# Fitting a nanobody to a DUF1870 family protein

A surface that mixes charged side chains, nonpolar patches and exposed backbone poses an awkward chemical problem. Covering the nonpolar parts can pay, but each polar group stripped of water needs a new partner. Such a surface, made of helices and loops, was the site here, on a DUF1870 family protein from Mobiluncus mulieris.

The target sequence, possibly one domain of the protein: MTPLEFQAIRQIIGYSVKELADYLGANPSSITRWSSEETPIPTRIETATNTLLQKFIAGVAVAAAGRLPVATTAIEYEPLAEKISAQLGFPVPWFTYRALIGAGMLRLVSAAPIF

The starting binder, a 125-residue nanobody: QVQLVESGGGLVQAGGSLRLSCAASGRTDITYVVGWFRQAPGKEREFVAAIRLDDDSTYYADSVKGRFTISRDNAKNTVYLQMNSLKPEDTAVYYCAASLVGLSDLRKSYLYDYWGQGTQVTVSS

Backbone model:
Amino acid sequence: MTPLEFQAIRQIIGYSVKELADYLGANPSSITRWSSEETPIPTRIETATNTLLQKFIAGVAVAAAGRLPVATTAIEYEPLAEKISAQLGFPVPWFTYRALIGAGMLRLVSAAPIF
Amino acid sequence: QVQLVESGGGLVQAGGSLRLSCAASGRTDITYVVGWFRQAPGKEREFVAAIRLDDDSTYYADSVKGRFTISRDNAKNTVYLQMNSLKPEDTAVYYCAASLVGLSDLRKSYLYDYWGQGTQVTVSS
């Protein structure tokens, strides 16, 4: 896994540096170093990040199928976050929920004819 | 990539003790947390205890605190659950689980990526 790939996965999933650090059991400064060319990415971190990406991809399919509870604001989302995280198998903060919805829409649009 | 095998379950009278073992094999270099969960018939799987493999920090459910002790043996890639003062309410299938993930909440079963097949613990009154 390259530093660019590591950074891109975090951004696609919609995790902050702190959220990814909490998920991986690492310091936030380590996320910054692994996103640059300063230090190699440990095998545990690479494996956990790839696993997280696979869980996100599965979540996109759930979103595209219309199987996520609907929330239009962060306040409406807050009581749903734990249920959705348990459903998808990884922590889903508000921006990650929006990323799932957006990627689900992209999947649906990509399957439709272009005019 | 990680295989977990539980052992040490059985039948014991209330007030008795058992020691469960969780032997890990395969890619043990990528595991960060080992936890114990249990499931009684007709109930949801619940958190029992966990240990972080980087610093040996331990965590317990309130229902078992003071009675159960989680520990590990690095040389054998094995985690133990010492269960003392057992009650009929402790009757369940006990599962060992391993996680690649970190600090935020070790009690959430969905954060554990690898699971054993379980070992039965039965506490008679």
């Amino acid at each position: 896994m390259t530093p660019l790939e590591f950074q891109a996965i975090r951004q696609i999933i919609g995790y902050s540096v702190k959220e990814l650090a909490d998920y991986l059991g690492a310091n936030p400064s380590s996320i910054t170093r692994w996103s640059s060319e300063e230090t190699p990415i440990p095998t545990r971190i690479e494996t956990a990040t790839n696993t997280l990406l696979q869980k996100f991809i599965a979540g996109v399919a759930v979103a595209a199928a219309g199987r996520l509870p609907v929330a239009t604001t962060a306040i409406e989302y807050e009581p749903l976050a734990e249920k959705i995280s348990a459903q998808l198998g990884f922590p889903v903060p508000w921006f990650t929920y929006r990323a799932l919805i957006g990627a689900g829409m992209l999947r649906l649009v990509s399957a439709a004819p272009i005019f | 990539q990680v295989q977990l095998v539980e052992s040490g379950g059985g039948l014991v009278q209330a007030g008795g003790s058992l020691r469960l073992s969780c032997a890990a094999s395969g890619r043990t270099d990528i595991t960060y947390v080992v936890g114990w969960f249990r499931q009684a018939p007709g109930k949801e799987r619940e958190f029992v205890a966990a240990i972080r493999l980087d610093d040996d920090s331990t965590y317990y459910a309130d229902s078992v605190k003071g009675r159960f002790t989680i520990s590990r043996d690095n040389a054998k890639n094995t985690v133990y659950l010492q269960m003392n003062s057992l009650k009929p309410e402790d009757t369940a299938v006990y599962y060992c689980a391993a996680s690649l993930v970190g600090l935020s909440d070790l009690r959430k079963s969905y954060l554990y990526d690898y699971w054993g097949q379980g070992t039965q613990v039965t506490v008679s009154s």

The structures were all models, and every effect on binding was a prediction drawn from them, never a measurement. Residues were numbered sequentially along each chain, without an antibody numbering scheme.

At each step, a script made a substitution in the best design so far, which we will call the reference. The first reference was the starting nanobody, which had no reliable modeled position on the target.

## K108L

We began in the binder's CDR3, where leucine replaced Lys108, a residue with no contacts we could yet trust. The substitution was predicted to be damaging and was dropped. The complex stayed unresolved, so no particular interaction could explain the cost of trading a positive charge for hydrocarbon.

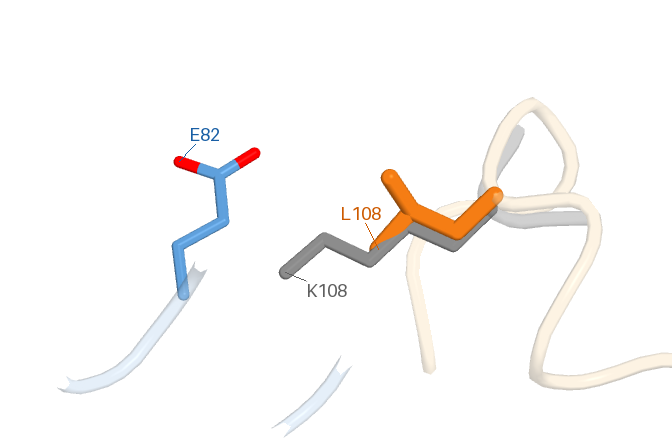
K108L is shown near target Glu82, with the old side chain in gray, the new one in orange and the target in blue. In every panel, a dashed line is a polar contact in that particular model; the text goes by what most predictions agree on, which may be fewer bonds.

## V101I

Val101, also in CDR3 and without assignable partners, became isoleucine. This was computed to be unfavorable, and valine stayed. Isoleucine kept the branched shape and added a carbon, but with the placement still uncertain, we could not tell whether crowding was responsible.

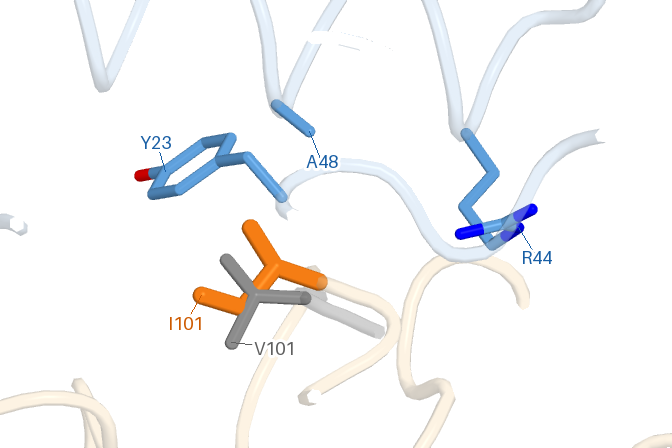
V101I is shown with target Tyr23, Arg44 and Ala48.

## Y110F

Next, CDR3 Tyr110, whose contacts were equally undefined, lost its hydroxyl to become phenylalanine. The prediction was a damaging change, so the starting design remained the reference. Again no dependable complex emerged. The hydroxyl may have been useful, but we had no partner to point to.

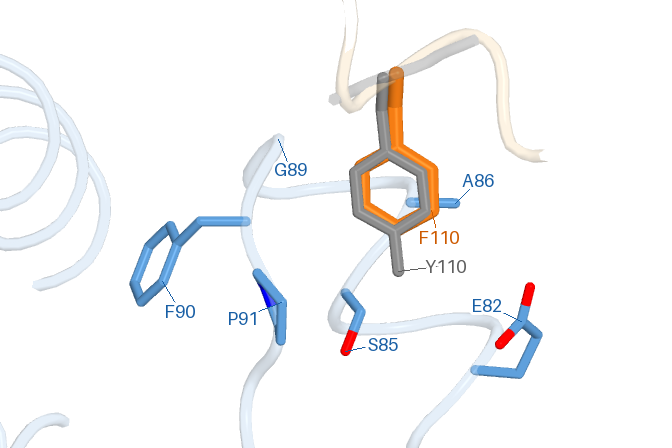
Y110F is shown with target Glu82, Ser85, Ala86, Gly89, Phe90 and Pro91.

## D54S

In CDR2, serine replaced Asp54, which had no established partner either. The substitution was predicted to be advantageous and was carried forward. The nanobody now took up a definite position, yet Ser54 made no consistent contact with the target. Removing a negative charge might have altered the loop's shape or the wider electrostatics, but direct contacts did not explain the gain.

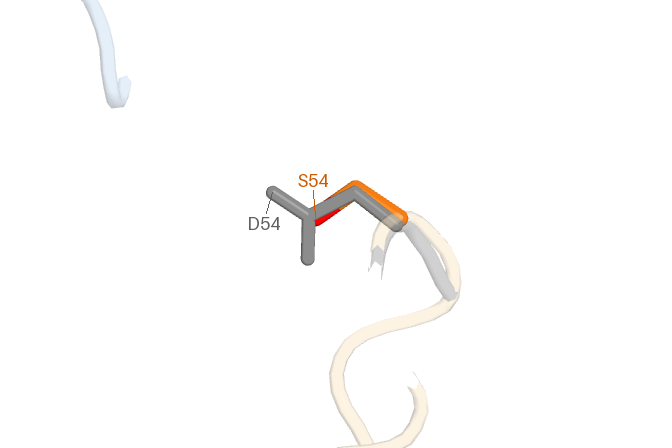
D54S is shown, with no target residue near enough to be drawn.

## D105Y

Back in CDR3, Asp105 had no lasting contact with the target and was changed to tyrosine. This was computed to be favorable, giving a new reference.

Tyr105 lay against target Tyr23 and Pro91, although a backbone hydrogen bond between binder Gly102 and target Leu24 disappeared. Aromatic rings pack well against both tyrosine and proline, so the likely benefit was that a ring covered surface for which a small, strongly hydrated carboxylate was poorly suited.

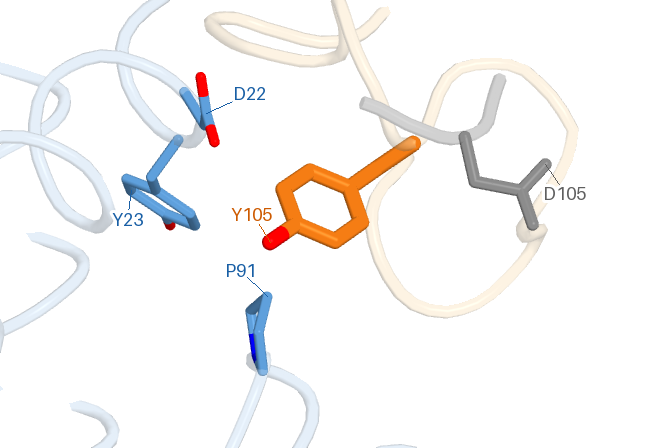
D105Y is shown with target Asp22, Tyr23 and Pro91.

## Y105F

That new tyrosine, resting on target Tyr23 and Pro91, was then changed to phenylalanine. The substitution was predicted to be tolerated, with essentially no difference, and the reference kept tyrosine. Phe105 touched the same residues, suggesting that the ring did the useful work and the hydroxyl added little.

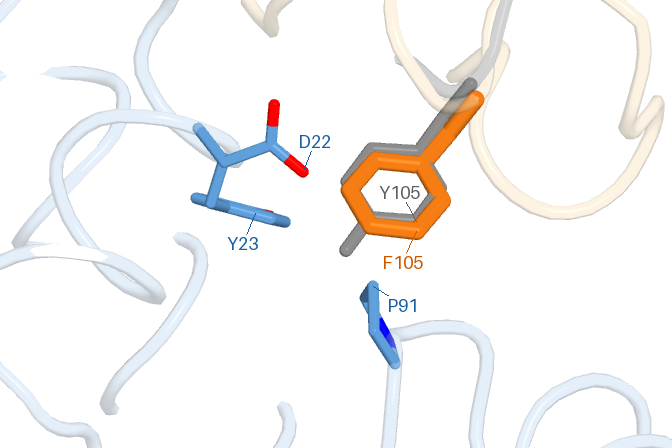
Y105F is shown with target Asp22, Tyr23 and Pro91.

## S57I

Ser57 in CDR2 made no sustained contact with the target, and isoleucine took its place. The models predicted an advantageous change, and it joined D54S and D105Y in the reference. Ile57 did not engage the target either, so its contacts offered no explanation. A branched side chain may have steadied the nanobody's own structure, though that was conjecture.

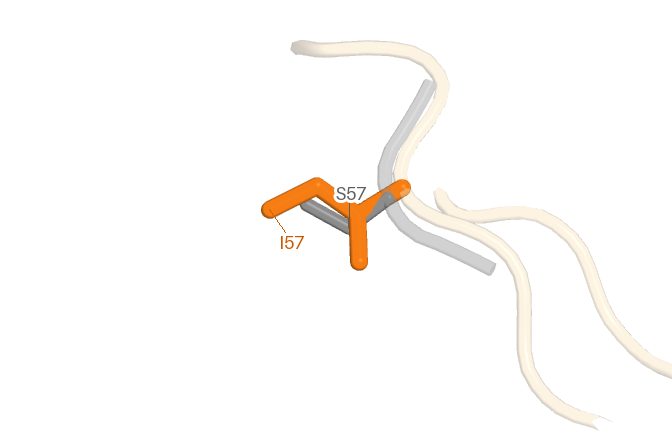
S57I is shown, with no target residue within drawing range.

## Y32K

In CDR1, Tyr32 hydrogen-bonded to the backbone of target Gly25 and packed against that glycine and Arg44. Replacing it with lysine was predicted to be severely damaging, and tyrosine was retained.

Lys32 still touched Arg44, but it lost hold of Gly25 and brought its own positive charge close to the arginine. Both repulsion and the missing tyrosine interactions were plausible causes.

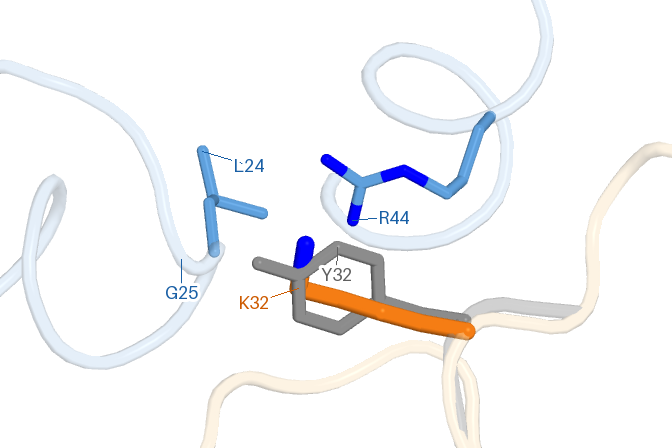
Y32K is shown with target Leu24, Gly25 and Arg44.

## Y32D

The same tyrosine, spanning target Gly25 and Arg44, was next replaced by aspartate. This too was computed to be strongly unfavorable and was discarded.

Asp32 touched Arg44 without forming a salt bridge, and the Gly25 interactions were gone. Nearby, binder Ile30 came away from Arg44, while binder Leu100 gained contact with target Thr51. Since both charges fared badly, repulsion alone could not account for this position. More likely it needed tyrosine's particular shape, a flat ring beside the arginine with a hydroxyl reaching the backbone.

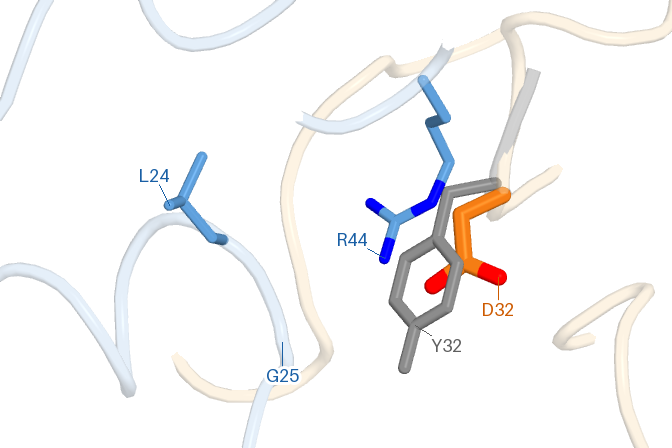
Y32D is shown with target Leu24, Gly25 and Arg44.

## Y110P

By now, binder Tyr110 could be seen lying across target Ser85, Ala86, Gly89 and Phe90, where a helix gave way to a loop. Proline in its place was predicted to be highly damaging, and the reference stood.

The complex lost its defined arrangement. Proline removed the broad aromatic face, but it also restricted the backbone and took away an amide hydrogen, so either packing or loop shape could have suffered.

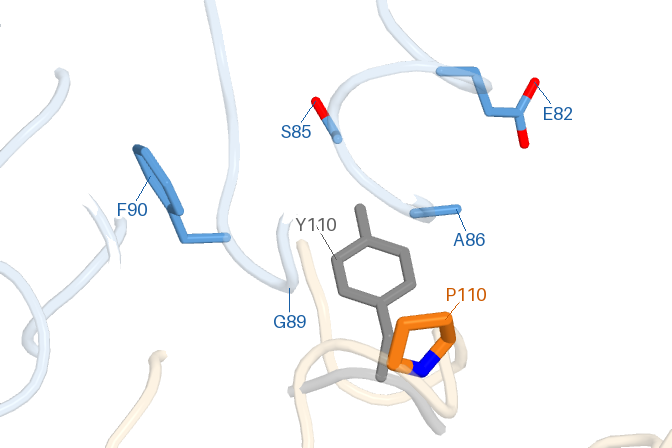
Y110P is shown with target Glu82, Ser85, Ala86, Gly89 and Phe90.

## D29L

Asp29 in CDR1 only grazed target Thr43 before it was changed to leucine. The computed effect was very unfavorable, so aspartate stayed.

Leu29 found no regular partner, and binder Tyr32 lost both its hydrogen bond and its packing with target Gly25. The aspartate may have helped shape CDR1 so that the tyrosine could reach its site. A residue's own contacts can thus understate its importance.

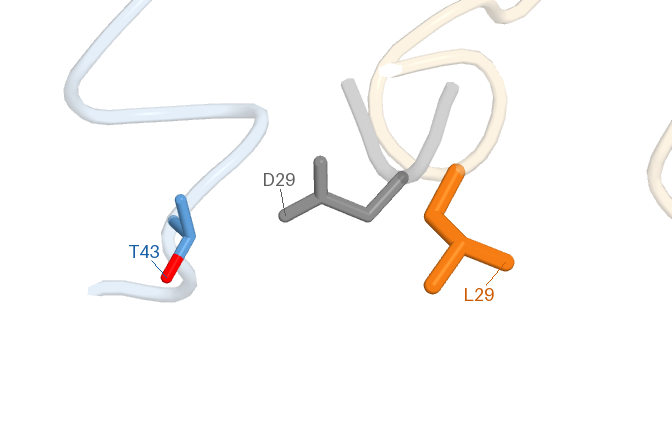
D29L is shown with target Thr43.

## S104K

Ser104 in CDR3, which hydrogen-bonded to target Asp22, became lysine. The predicted effect was neutral, and the reference kept serine.

Lys104 packed against Asp22 and formed a salt bridge with it. An ion pair need not beat a hydrogen bond, however. The cost of partly dehydrating the charges and ordering a long side chain probably offset the added attraction.

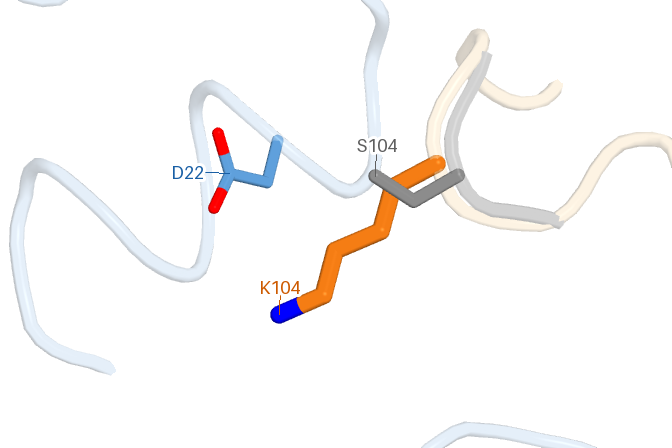
S104K is shown with target Asp22.

## L111E

Binder Leu111, in CDR3, rested against target Phe90 and Pro91. Glutamate here was computed to be markedly unfavorable and was not kept. No reliable placement of the nanobody survived. The likely difficulty was that these nonpolar neighbors could shield a carboxylate from water while offering it no compensating partner.

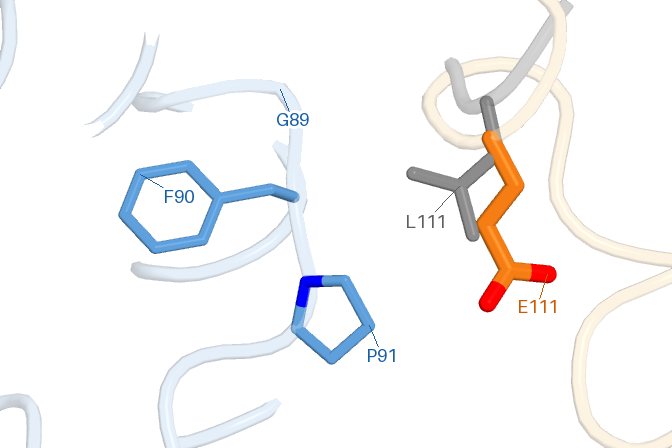
L111E is shown with target Gly89, Phe90 and Pro91.

## Y110I

We returned to Tyr110, still covering target Ser85, Ala86, Gly89 and Phe90, and this time the replacement was isoleucine. The substitution was predicted to be severely damaging, leaving the reference unchanged.

Once more the binding geometry became uncertain. Isoleucine was hydrophobic and lacked proline's backbone ring, so nonpolar character alone was apparently insufficient. Its compact, branched shape probably could not cover the same stretch as a flat ring.

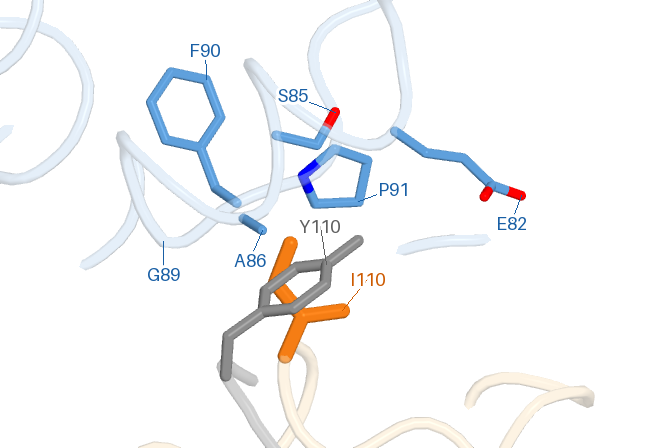
Y110I is shown with target Glu82, Ser85, Ala86, Gly89, Phe90 and Pro91.

## K108E

In the reference, binder Lys108 formed a salt bridge with target Glu82. Reversing its charge with glutamate was computed to be strongly unfavorable, and lysine remained.

Glu108 placed a negative charge beside Glu82, and binder Leu111 lost contact with target Phe90. Attraction had presumably become repulsion, disturbing the adjacent packing as well. A need for positive charge would also fit the earlier cost of leucine here, although that complex was too uncertain to show it.

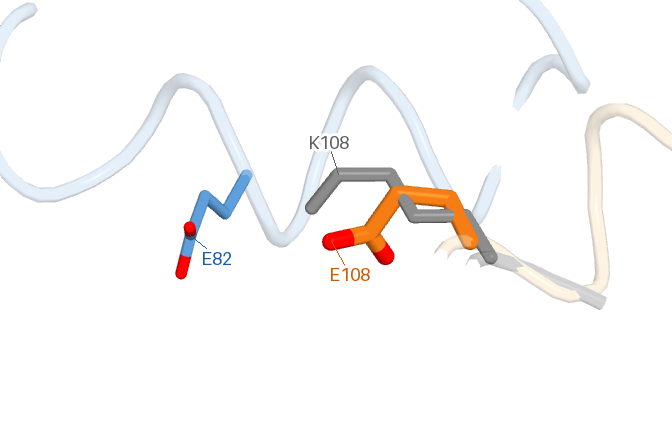
K108E is shown with target Glu82.

## Y105D

At this stage, binder Tyr105 packed against target Asp22, Tyr23 and Pro91 and also hydrogen-bonded to Asp22. Restoring the original aspartate was predicted to be damaging, so tyrosine was kept.

Asp105 again failed to hold any contact. Together with the tolerated phenylalanine, this reversal supported the inference that aromatic packing mattered here. The acidic Asp22 may also have made a carboxylate unwelcome.

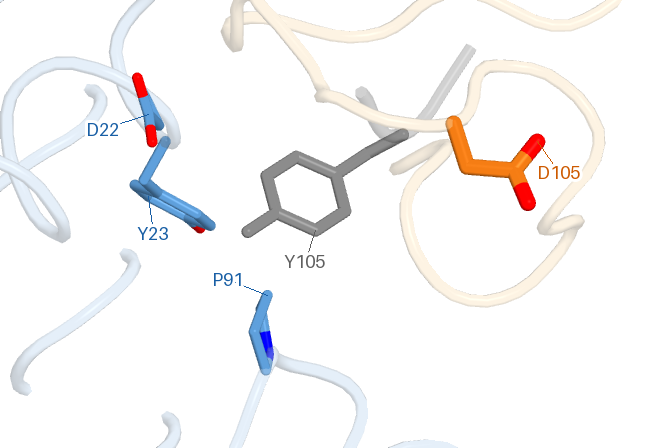
Y105D is shown with target Asp22, Tyr23 and Pro91.

## Y110E

Glutamate was then tried in place of binder Tyr110, on the target patch of Ser85, Ala86, Gly89 and Phe90. The models predicted a highly damaging substitution, and it was set aside.

As with proline and isoleucine, the nanobody no longer had a well-defined position. A charge was ill suited to this uncharged patch, but the common thread was probably the loss of tyrosine's breadth. Even phenylalanine had been unfavorable in the starting design, so the hydroxyl may have contributed too.

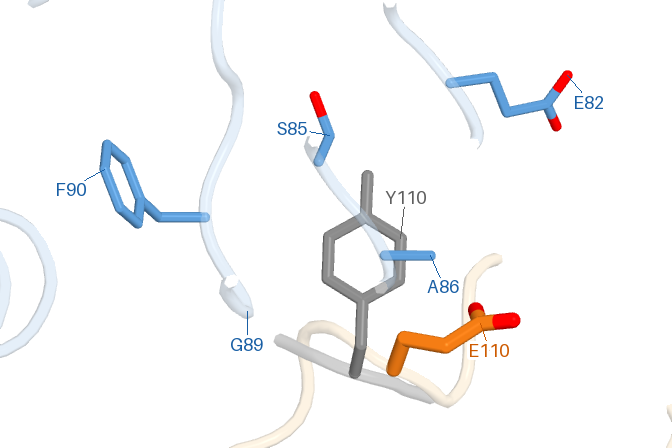
Y110E is shown with target Glu82, Ser85, Ala86, Gly89 and Phe90.

## L103G

Leu103 in CDR3 made only glancing contact with target Asp22, and glycine removed its side chain altogether. This was predicted to be strongly advantageous, and the design became the reference.

Gly103 formed a backbone-to-backbone hydrogen bond with Asp22, and the backbone of binder Ser104 gained a hydrogen bond to the same residue. The packing shifted too. Binder Tyr110 reached target Pro91, while binder Leu111 moved from Phe90 and Pro91 to target Tyr23, which binder Tyr105 gave up. Glycine's small size and conformational freedom probably let the loop settle closer, exchanging a little-used side chain for backbone pairing.

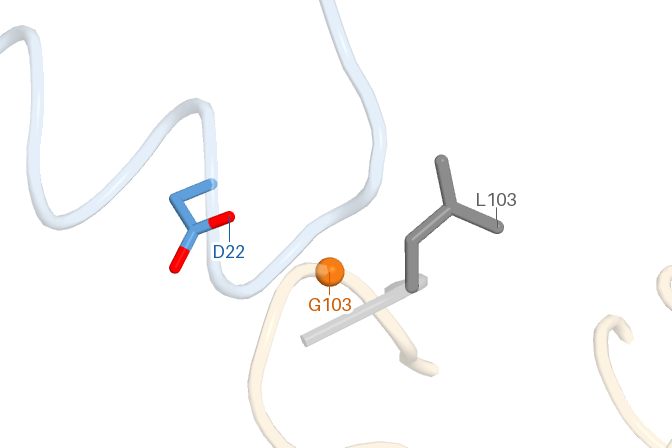
L103G is shown with target Asp22.

## What this target wants from a binder

The best design overall carried D54S, S57I, L103G and D105Y. It was predicted to be far more favorable than the start, with a confidently modeled interface.

Its sequence: QVQLVESGGGLVQAGGSLRLSCAASGRTDITYVVGWFRQAPGKEREFVAAIRLSDDITYYADSVKGRFTISRDNAKNTVYLQMNSLKPEDTAVYYCAASLVGGSYLRKSYLYDYWGQGTQVTVSS

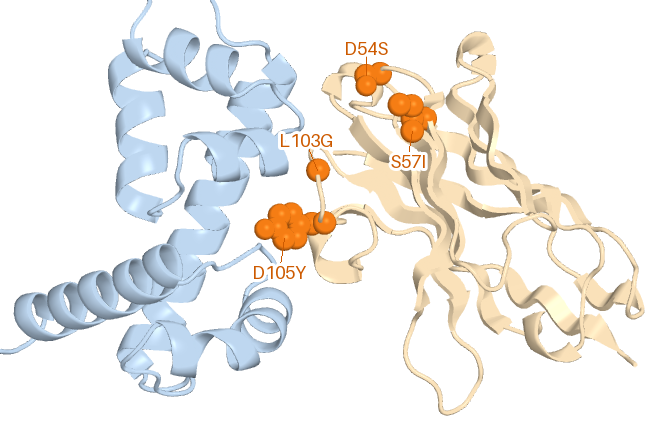
The whole final complex is shown with the target in pale blue, the binder in pale orange and the side chains that differ from the start as orange spheres.

The predictions favored a CDR3 that brought its backbone close to the target. Binder Gly102 paired with the backbone of target Tyr23 and Gly103 with that of Asp22, making glycine preferable to leucine at 103. At 104, serine or lysine served equally well as a partner for Asp22 before that glycine was introduced.

They also favored well-placed rings: tyrosine at binder position 32 against target Gly25 and Arg44, tyrosine at 110 across the patch from Ser85 to Pro91, and tyrosine or phenylalanine at 105 beside Pro91. Nonpolar side chains filled in around them, with binder Val101 on target Tyr23 and Leu24, and Leu111 on Tyr23. Binder Ile30 and Leu100 lay along the target helix bearing Arg44 and Thr47, though neither was varied.

Charge was favored where it met its opposite, as with binder Lys108 and target Glu82. Binder Asp113 also paired with target Lys55, but its contribution went untested. Away from the main contacts, the models preferred Asp29, Ser54 and Ile57 in the binder, probably for indirect reasons.

Finally, the predictions argued against either charge at binder position 32, acids at 105, 108, 110 and 111, leucine at 29 or 108, extra bulk at 101, and any of the tested replacements for Tyr110.